The target is RNA 2',3'-cyclic phosphodiesterase from a Paracoccaceae bacterium.

Target sequence: MRCFLAIALADETRAALERLQADLPLGREVPAENLHLTLAFLDDRSVAELEALHDGLEALRLPAPRIEFAGLGVFGGKRPSSLHAAVAASAELRALHARIRGLAAVAGFALPRERFHPHVTLARFSGGLTTQDEMRLARYLGRFGSASVPGFTASAVTLFRSTLGRGAPVYDPLSDYPFGPAATDGA

Starting minibinder sequence: SDEELERRQYDEEKRRILETADEKSFSEFLEELEDAEAEYRRRNPRYERSERDDDFSREYREAYRQ

Folding the sequences together gives this model.
């Protein structure tokens, strides 16, 4: 089954991102219920592999990380493929990502080497953009690229199953792995 | 339509399995989900991964690879 690990968004954060999506004049928007911060893409995994990962995740106890947004961005370089809300790669979030990859390795997963670029995908651009679409995207980013999005303290890591949908994938939450208390930093 | 009815029946069965996850082992829970999807796909052989689903999976992989 095709799976990924993610952080679900707080309601206020989802609502703010949905408002940013509503102003976007192009692309295929990610449904608001599908907005998430991906920690690891697991691809197609067997029940046995997922059970081994689940056992490791159930034992995980980390402080709840703070999620802070860092404006809007585009992946795909000269041929834009997606619009996203960038997330600050804090030490807490990097440590979580590294810990999850370690648990996946213990469970027998051969995850590719990657740089961690935490983000929330807002929309995808299939089939390439026309020059007019690129101008619309540039104007959108000029107006909204530095928009403030409410941060939040994450509550859990969630294991999701991705299944076939007609318009967008269907994400089923298989299990939640709660964080401990938030780290105190003297705020 | 028959396709809409079968999709609704699958969605309802999936919801039931998800809501009862704590009544069984994690592996039994996952096997029930796989069995429900396999039955739906057997009855609906034209139900394939959409072009949108492929683009989504590619972009996730791109985001985690440099």

Every structure and binding outcome here comes from prediction, and nothing has been measured.

What happens when the binder takes E37L, E59L and E62H together? The mutant ranks far worse than the starting design, which remains the incumbent. E37 and E59 originally form salt bridges with the target's R161 and R124, and E62 hydrogen-bonds to the target's S81. With all three acids gone, the binder cannot be placed reliably. Leucine cannot pair with arginine's charge, a plausible cost, but no single mutation can be blamed.

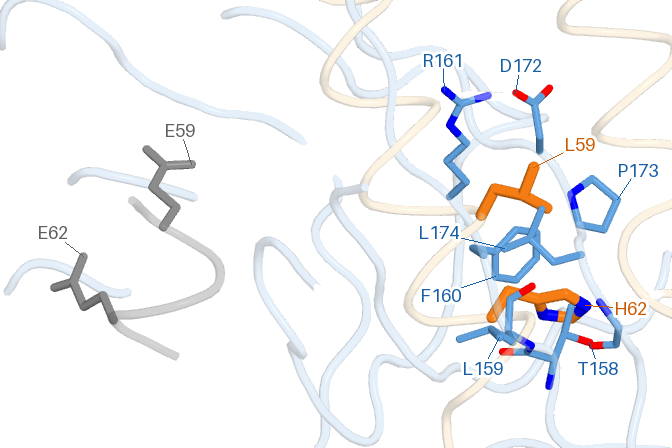
E59L and E62H, with the mutant laid onto the earlier pose and target residues including L159, R161 and D172 drawn; old side chains are gray, new ones orange and the target's blue. In every panel, a dashed line is a polar contact in that particular model; the text counts only contacts that most of the models share.

How does F29Q, in the binder's second helix, fare? The calculation disfavors it. F29 rests against the target's L174, whereas glutamine finds no lasting partner and the binder adopts a different pose. A polar amide is probably a poor substitute for a ring beside leucine.

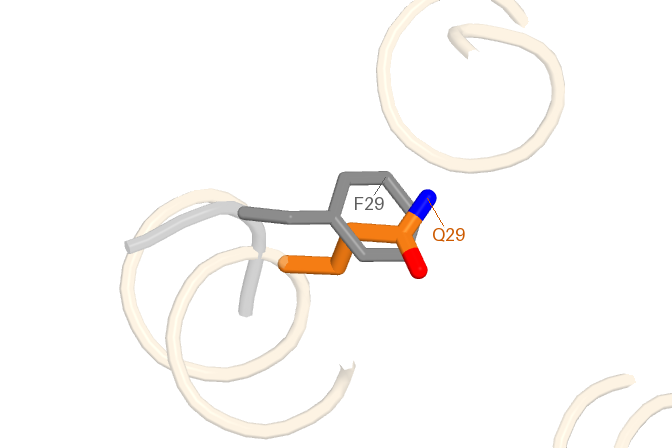
F29Q, with the old binder laid onto the new pose and no target residue near enough to draw.

What does E34Y do in the same helix? It ranks worse. E34 lies against the target's M1, while tyrosine only grazes M1 and R161. Contacts appear elsewhere with the target's L164 and R161, but the binder's F26 and L30 lose the target's L50 and L174, respectively. The bulky ring may disturb how this helix sits.

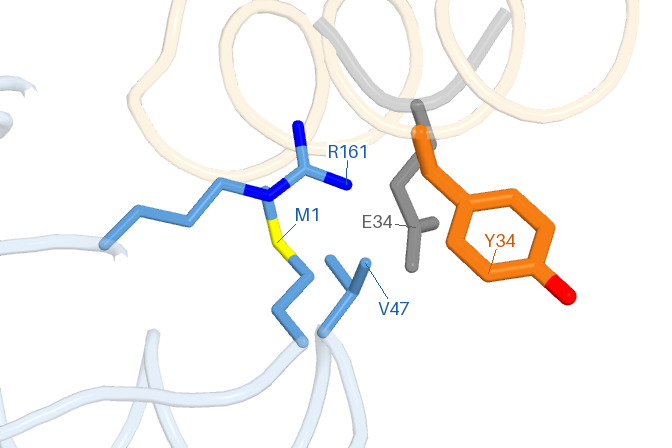
E34Y with the target's M1, V47 and R161.

What is the effect of F26M? The mutant ranks far worse. Near the start of the second helix, F26 nestles among the target's L50, E51, H54 and L159; with methionine, no dependable binding arrangement emerges. Both side chains are hydrophobic, so the broad, rigid shape of the ring seems to matter.

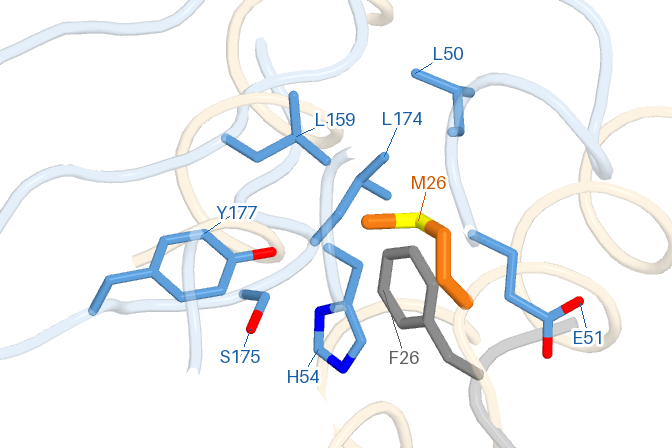
F26M, with the mutant laid onto the earlier pose, beside target residues including L50, E51, H54 and L159.

How does the charge reversal E31R compare? Its rank is essentially unchanged, and the incumbent stays. Arginine leans on the target's V47 as glutamate does, although the binder's F26 loses the target's L50. Valine can touch the carbon stem of either side chain, which may explain why the sign of the charge matters little.

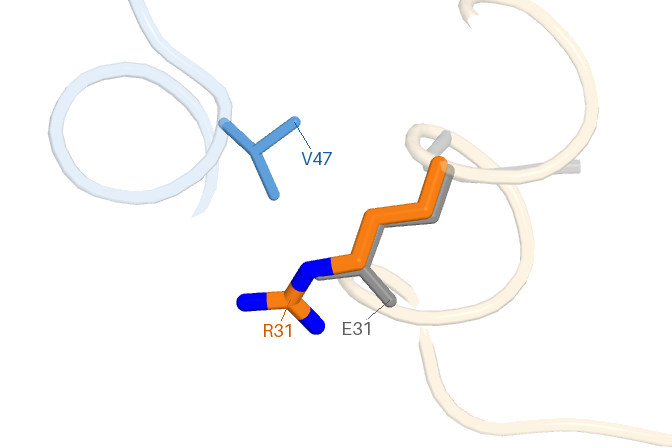
E31R with the target's V47.

What comes of R65Y, in the binder's tail? The calculation rates it about level with the incumbent, and it is not kept. R65 has no consistent partner, whereas tyrosine lies along the target's P112, R113 and E114. The binder's Y64 and Q66 also gain contacts, with the target's H119 and R115. These additions do not explain the flat result, and they show that more contact need not improve a design.

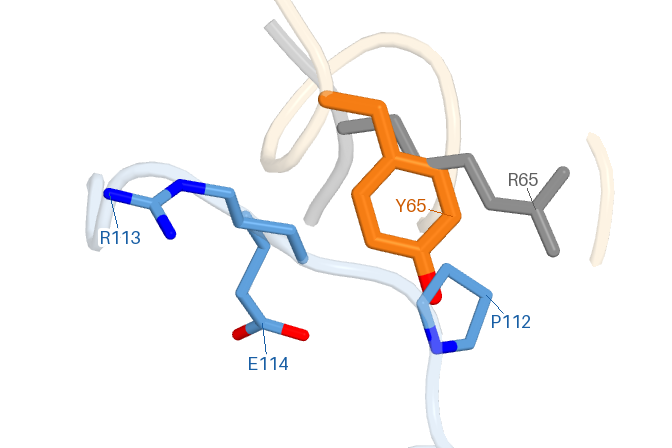
R65Y with the target's P112, R113 and E114.

What do E31Q, E51L and Y60R do together? This mutant ranks better and becomes the incumbent, carrying all three forward. Q31 only brushes the target's V47, which E31 leans on. In the binder's third helix, position 51 goes from having no regular partner to touching the target's R2, T163 and L164, and its backbone hydrogen-bonds to R2. In the fourth helix, R60 gives up tyrosine's contact with the target's T38, keeps F41 and adds a salt bridge to D43. Both the new leucine contacts and the charge pair could help, but their shares cannot be separated.

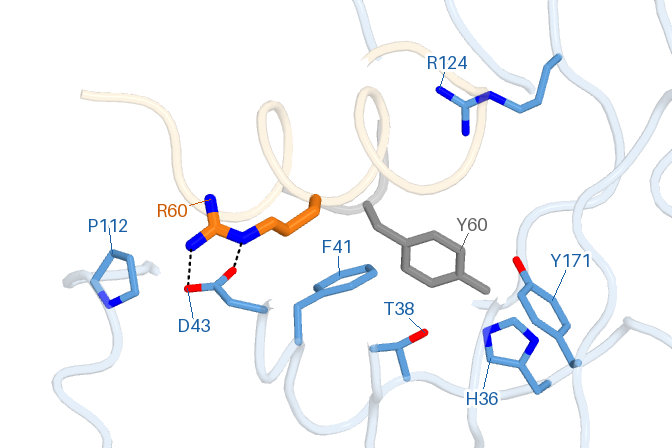
Y60R with target residues including T38, F41 and D43.

How does the combination L33I, D55E and F56Q fare? It is disfavored by the calculation. I33 touches the target's M1 and R161 but lacks L33's backbone hydrogen bond to R161. D55 pairs with the target's R28 and touches R124, while E55 ends up near the target's D44, a like charge. F56 is surrounded by the target's R2, F4, F41, S162, P169 and Y171, and glutamine holds none of them. Losing that aromatic anchor is a likely cause, though the other mutations may contribute.

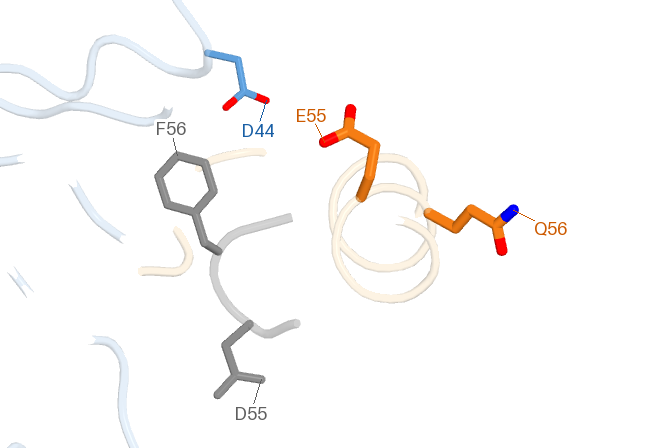
F56Q and D55E, with the old binder laid onto the new pose and the target's D44 drawn.

What does Y47I do in the third helix? It ranks below the incumbent. Y47 both rests on the target's L164 and hydrogen-bonds to its backbone. Isoleucine keeps the nonpolar contact but has no group to make that bond, which may be the cost.

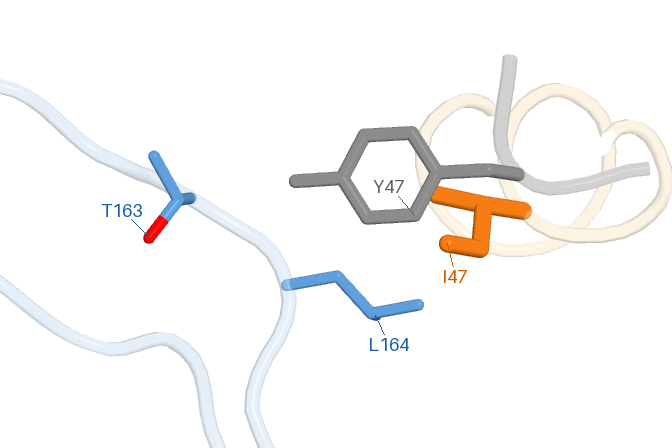
Y47I with the target's T163 and L164.

And how does Y47W compare? It too ranks worse. Tryptophan touches the target's L164 without the backbone hydrogen bond, and the binder's E62 loses its bond to the target's S81. Since neither an aliphatic nor an aromatic replacement matches tyrosine, the placement of its hydroxyl is probably what counts.

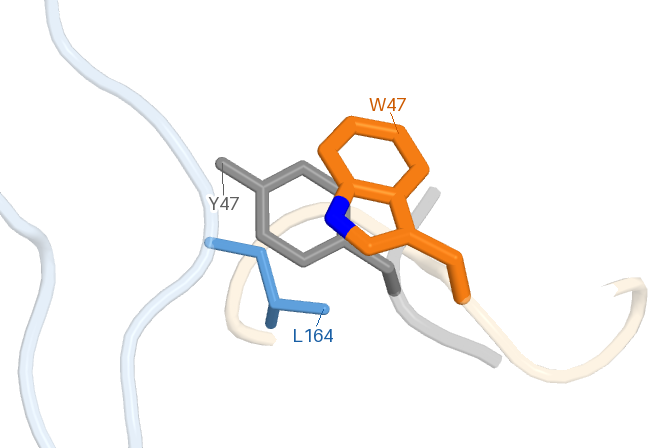
Y47W, with the old binder laid onto the new pose, beside the target's L164.

What follows from E34N? The calculation favors it, and it joins the incumbent. E34 at this stage hydrogen-bonds to the backbone of the target's M1; asparagine instead fits against M1 and V47. The binder's E62 and Q66 gain contacts, while its E59 loses the salt bridge to the target's R124. Given the earlier tyrosine result, a small neutral side chain seems to suit this spot, although the distant shifts could also matter.

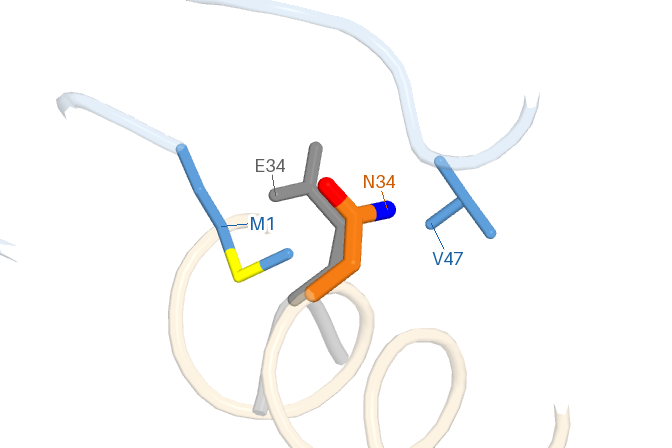
E34N with the target's M1 and V47.

What is the result of Q31D, D55E and R60Y together? The mutant ranks far worse. D31 sits more fully against the target's V47 than Q31 does. E55 trades the salt bridge with the target's R28 for one with R124, and Y60 touches the target's F41 and D43 but cannot form arginine's salt bridge. The binder's R41 also loses its pairing with the target's D44. Giving up these charge pairs may be costly, but no mutation is isolated.

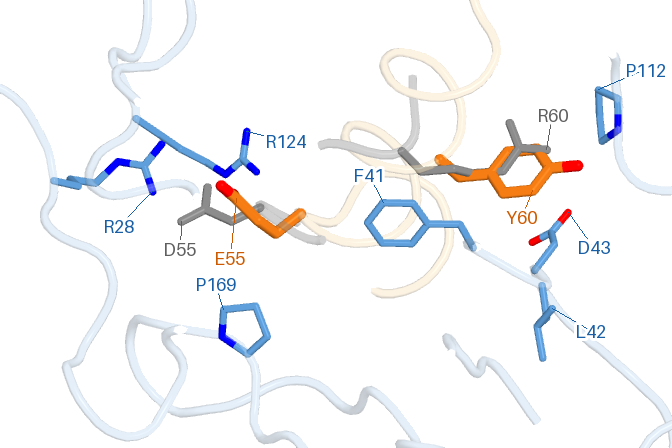
D55E and R60Y with target residues including R28, F41, D43 and R124.

How does Y64Q, at the end of the fourth helix, perform? It is disfavored. Y64 spans the target's P112 and E114, while glutamine reaches only P112. The binder's S50, L51 and F56 each lose a contact too, though E59 regains its salt bridge. The ring's flat face probably helps seat this end of the binder.

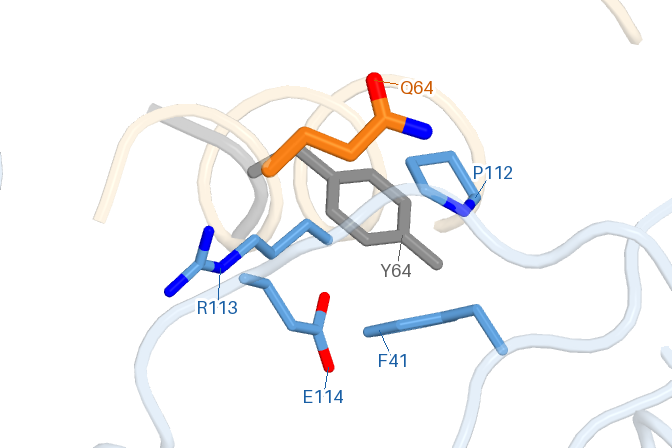
Y64Q with the target's F41, P112, R113 and E114.

What happens with K14H, F56A and R60F? The calculation strongly disfavors the trio. In the first helix, K14 has a hydrogen bond to the target's T163 and a salt bridge to D172; histidine instead hydrogen-bonds to R161 and D172. A56 leaves the F56 site nearly empty, just skimming the target's R124 and Y171. F60 touches the target's T38 and F41 but drops the D43 salt bridge. Removing F56 again accompanies a decline, though again alongside other mutations.

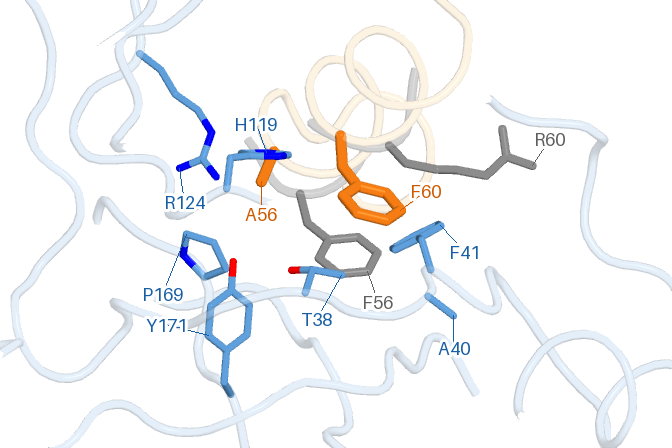
F56A and R60F with target residues including T38, F41, R124 and Y171.

What does K14N do alone? It ranks better and is carried into the incumbent. Asparagine replaces lysine's links to the target's T163 and D172 with a hydrogen bond to R161. The binder's Y10, L33 and E37 lose contacts with that arginine, but its E59 regains the salt bridge to the target's R124, and its Y64 gains the target's F41. Removing a positive charge near R161 may help, as may these distant gains.

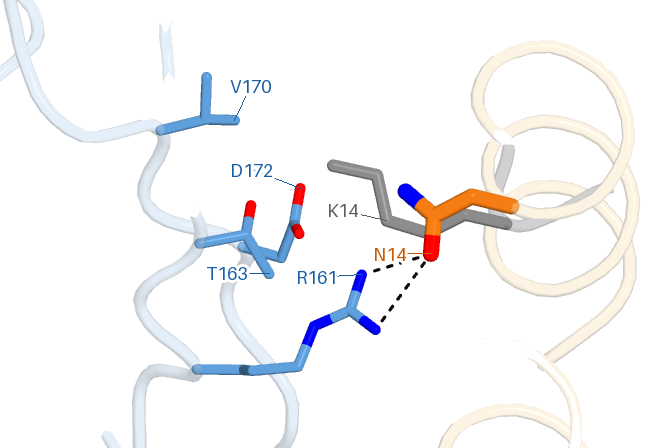
K14N with the target's R161, T163, V170 and D172.

How does L33F fare in the second helix? The mutant ranks worse. L33 touches the target's M1, and phenylalanine extends to R161 and L174 as well. However, the binder's N34, L51 and F56 lose the target's M1, T163 and P169, respectively. The larger ring may win its contacts by displacing others.

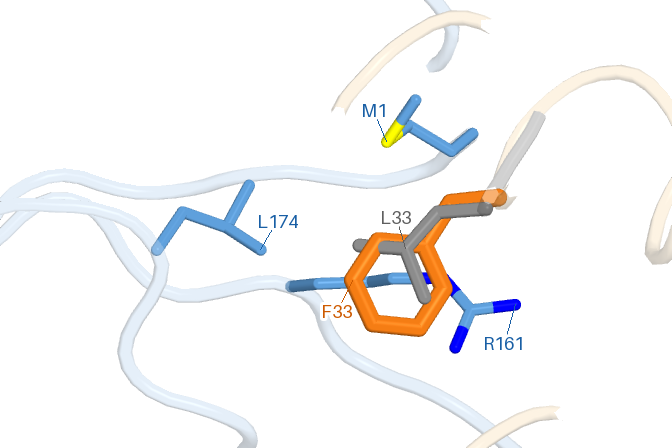
L33F with the target's M1, R161 and L174.

What do E37Y, Y47E and Y64T do together? The calculation disfavors them, so the incumbent stands. Y37 exchanges the salt bridge with the target's R161 for contact with T163 and a hydrogen bond to the L164 backbone. E47 still touches L164 but lacks Y47's bond to it. T64 holds none of Y64's partners, the target's F41, P112 and E114. The decline agrees with the single mutations at 47 and 64, though it cannot be assigned to either.

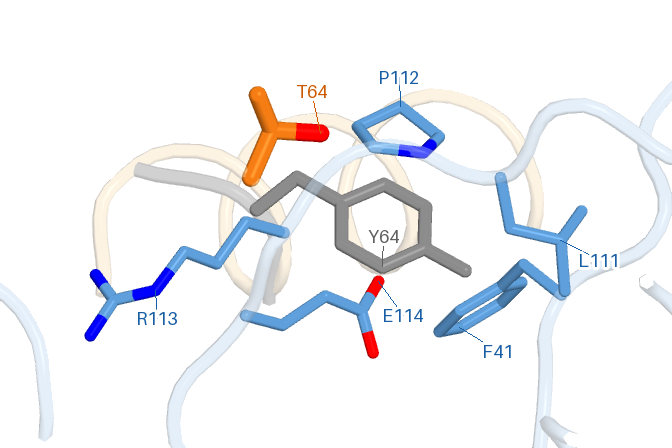
Y64T with target residues including F41, P112 and E114.

The best design overall carries K14N, E31Q, E34N, E51L and Y60R. It ranks far better than the start, and its interface is predicted with confidence.

Final sequence: SDEELERRQYDEENRRILETADEKSFSEFLQELNDAEAEYRRRNPRYERSLRDDDFSRERREAYRQ

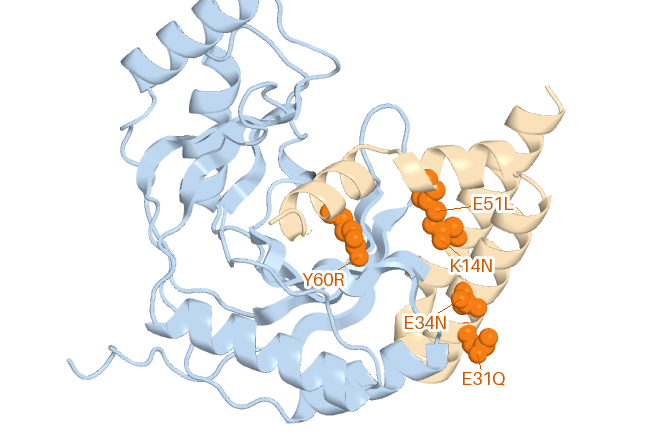
The final complex, with the target pale blue, the binder pale orange and the side chains that differ from the start as orange spheres.

For this target, the predictions favor aromatic anchors at particular binder positions: F26 against the target's H54, L174 and S175; F29 against L174; Y47 with its hydrogen bond to the L164 backbone; and Y64 across F41, P112 and E114. F56, among the target's R2, F4, F41 and Y171, probably belongs with them, though it is never changed alone. Near the target's M1 and V47, modest side chains are preferred, leucine at 33 and asparagine at 34. Asparagine is also favored at 14, beside the target's R161.

The best design places L51 against the target's R2, T163 and L164, and pairs the binder's E37, D55, E59 and R60 with the target's R161, R28, R124 and D43, respectively. The evidence for these choices comes from combined mutations and is less certain. Positions 31 and 65 appear more tolerant. The predictions argue against replacing the aromatic anchors, putting large rings at 33 or 34, or removing several salt bridges at once.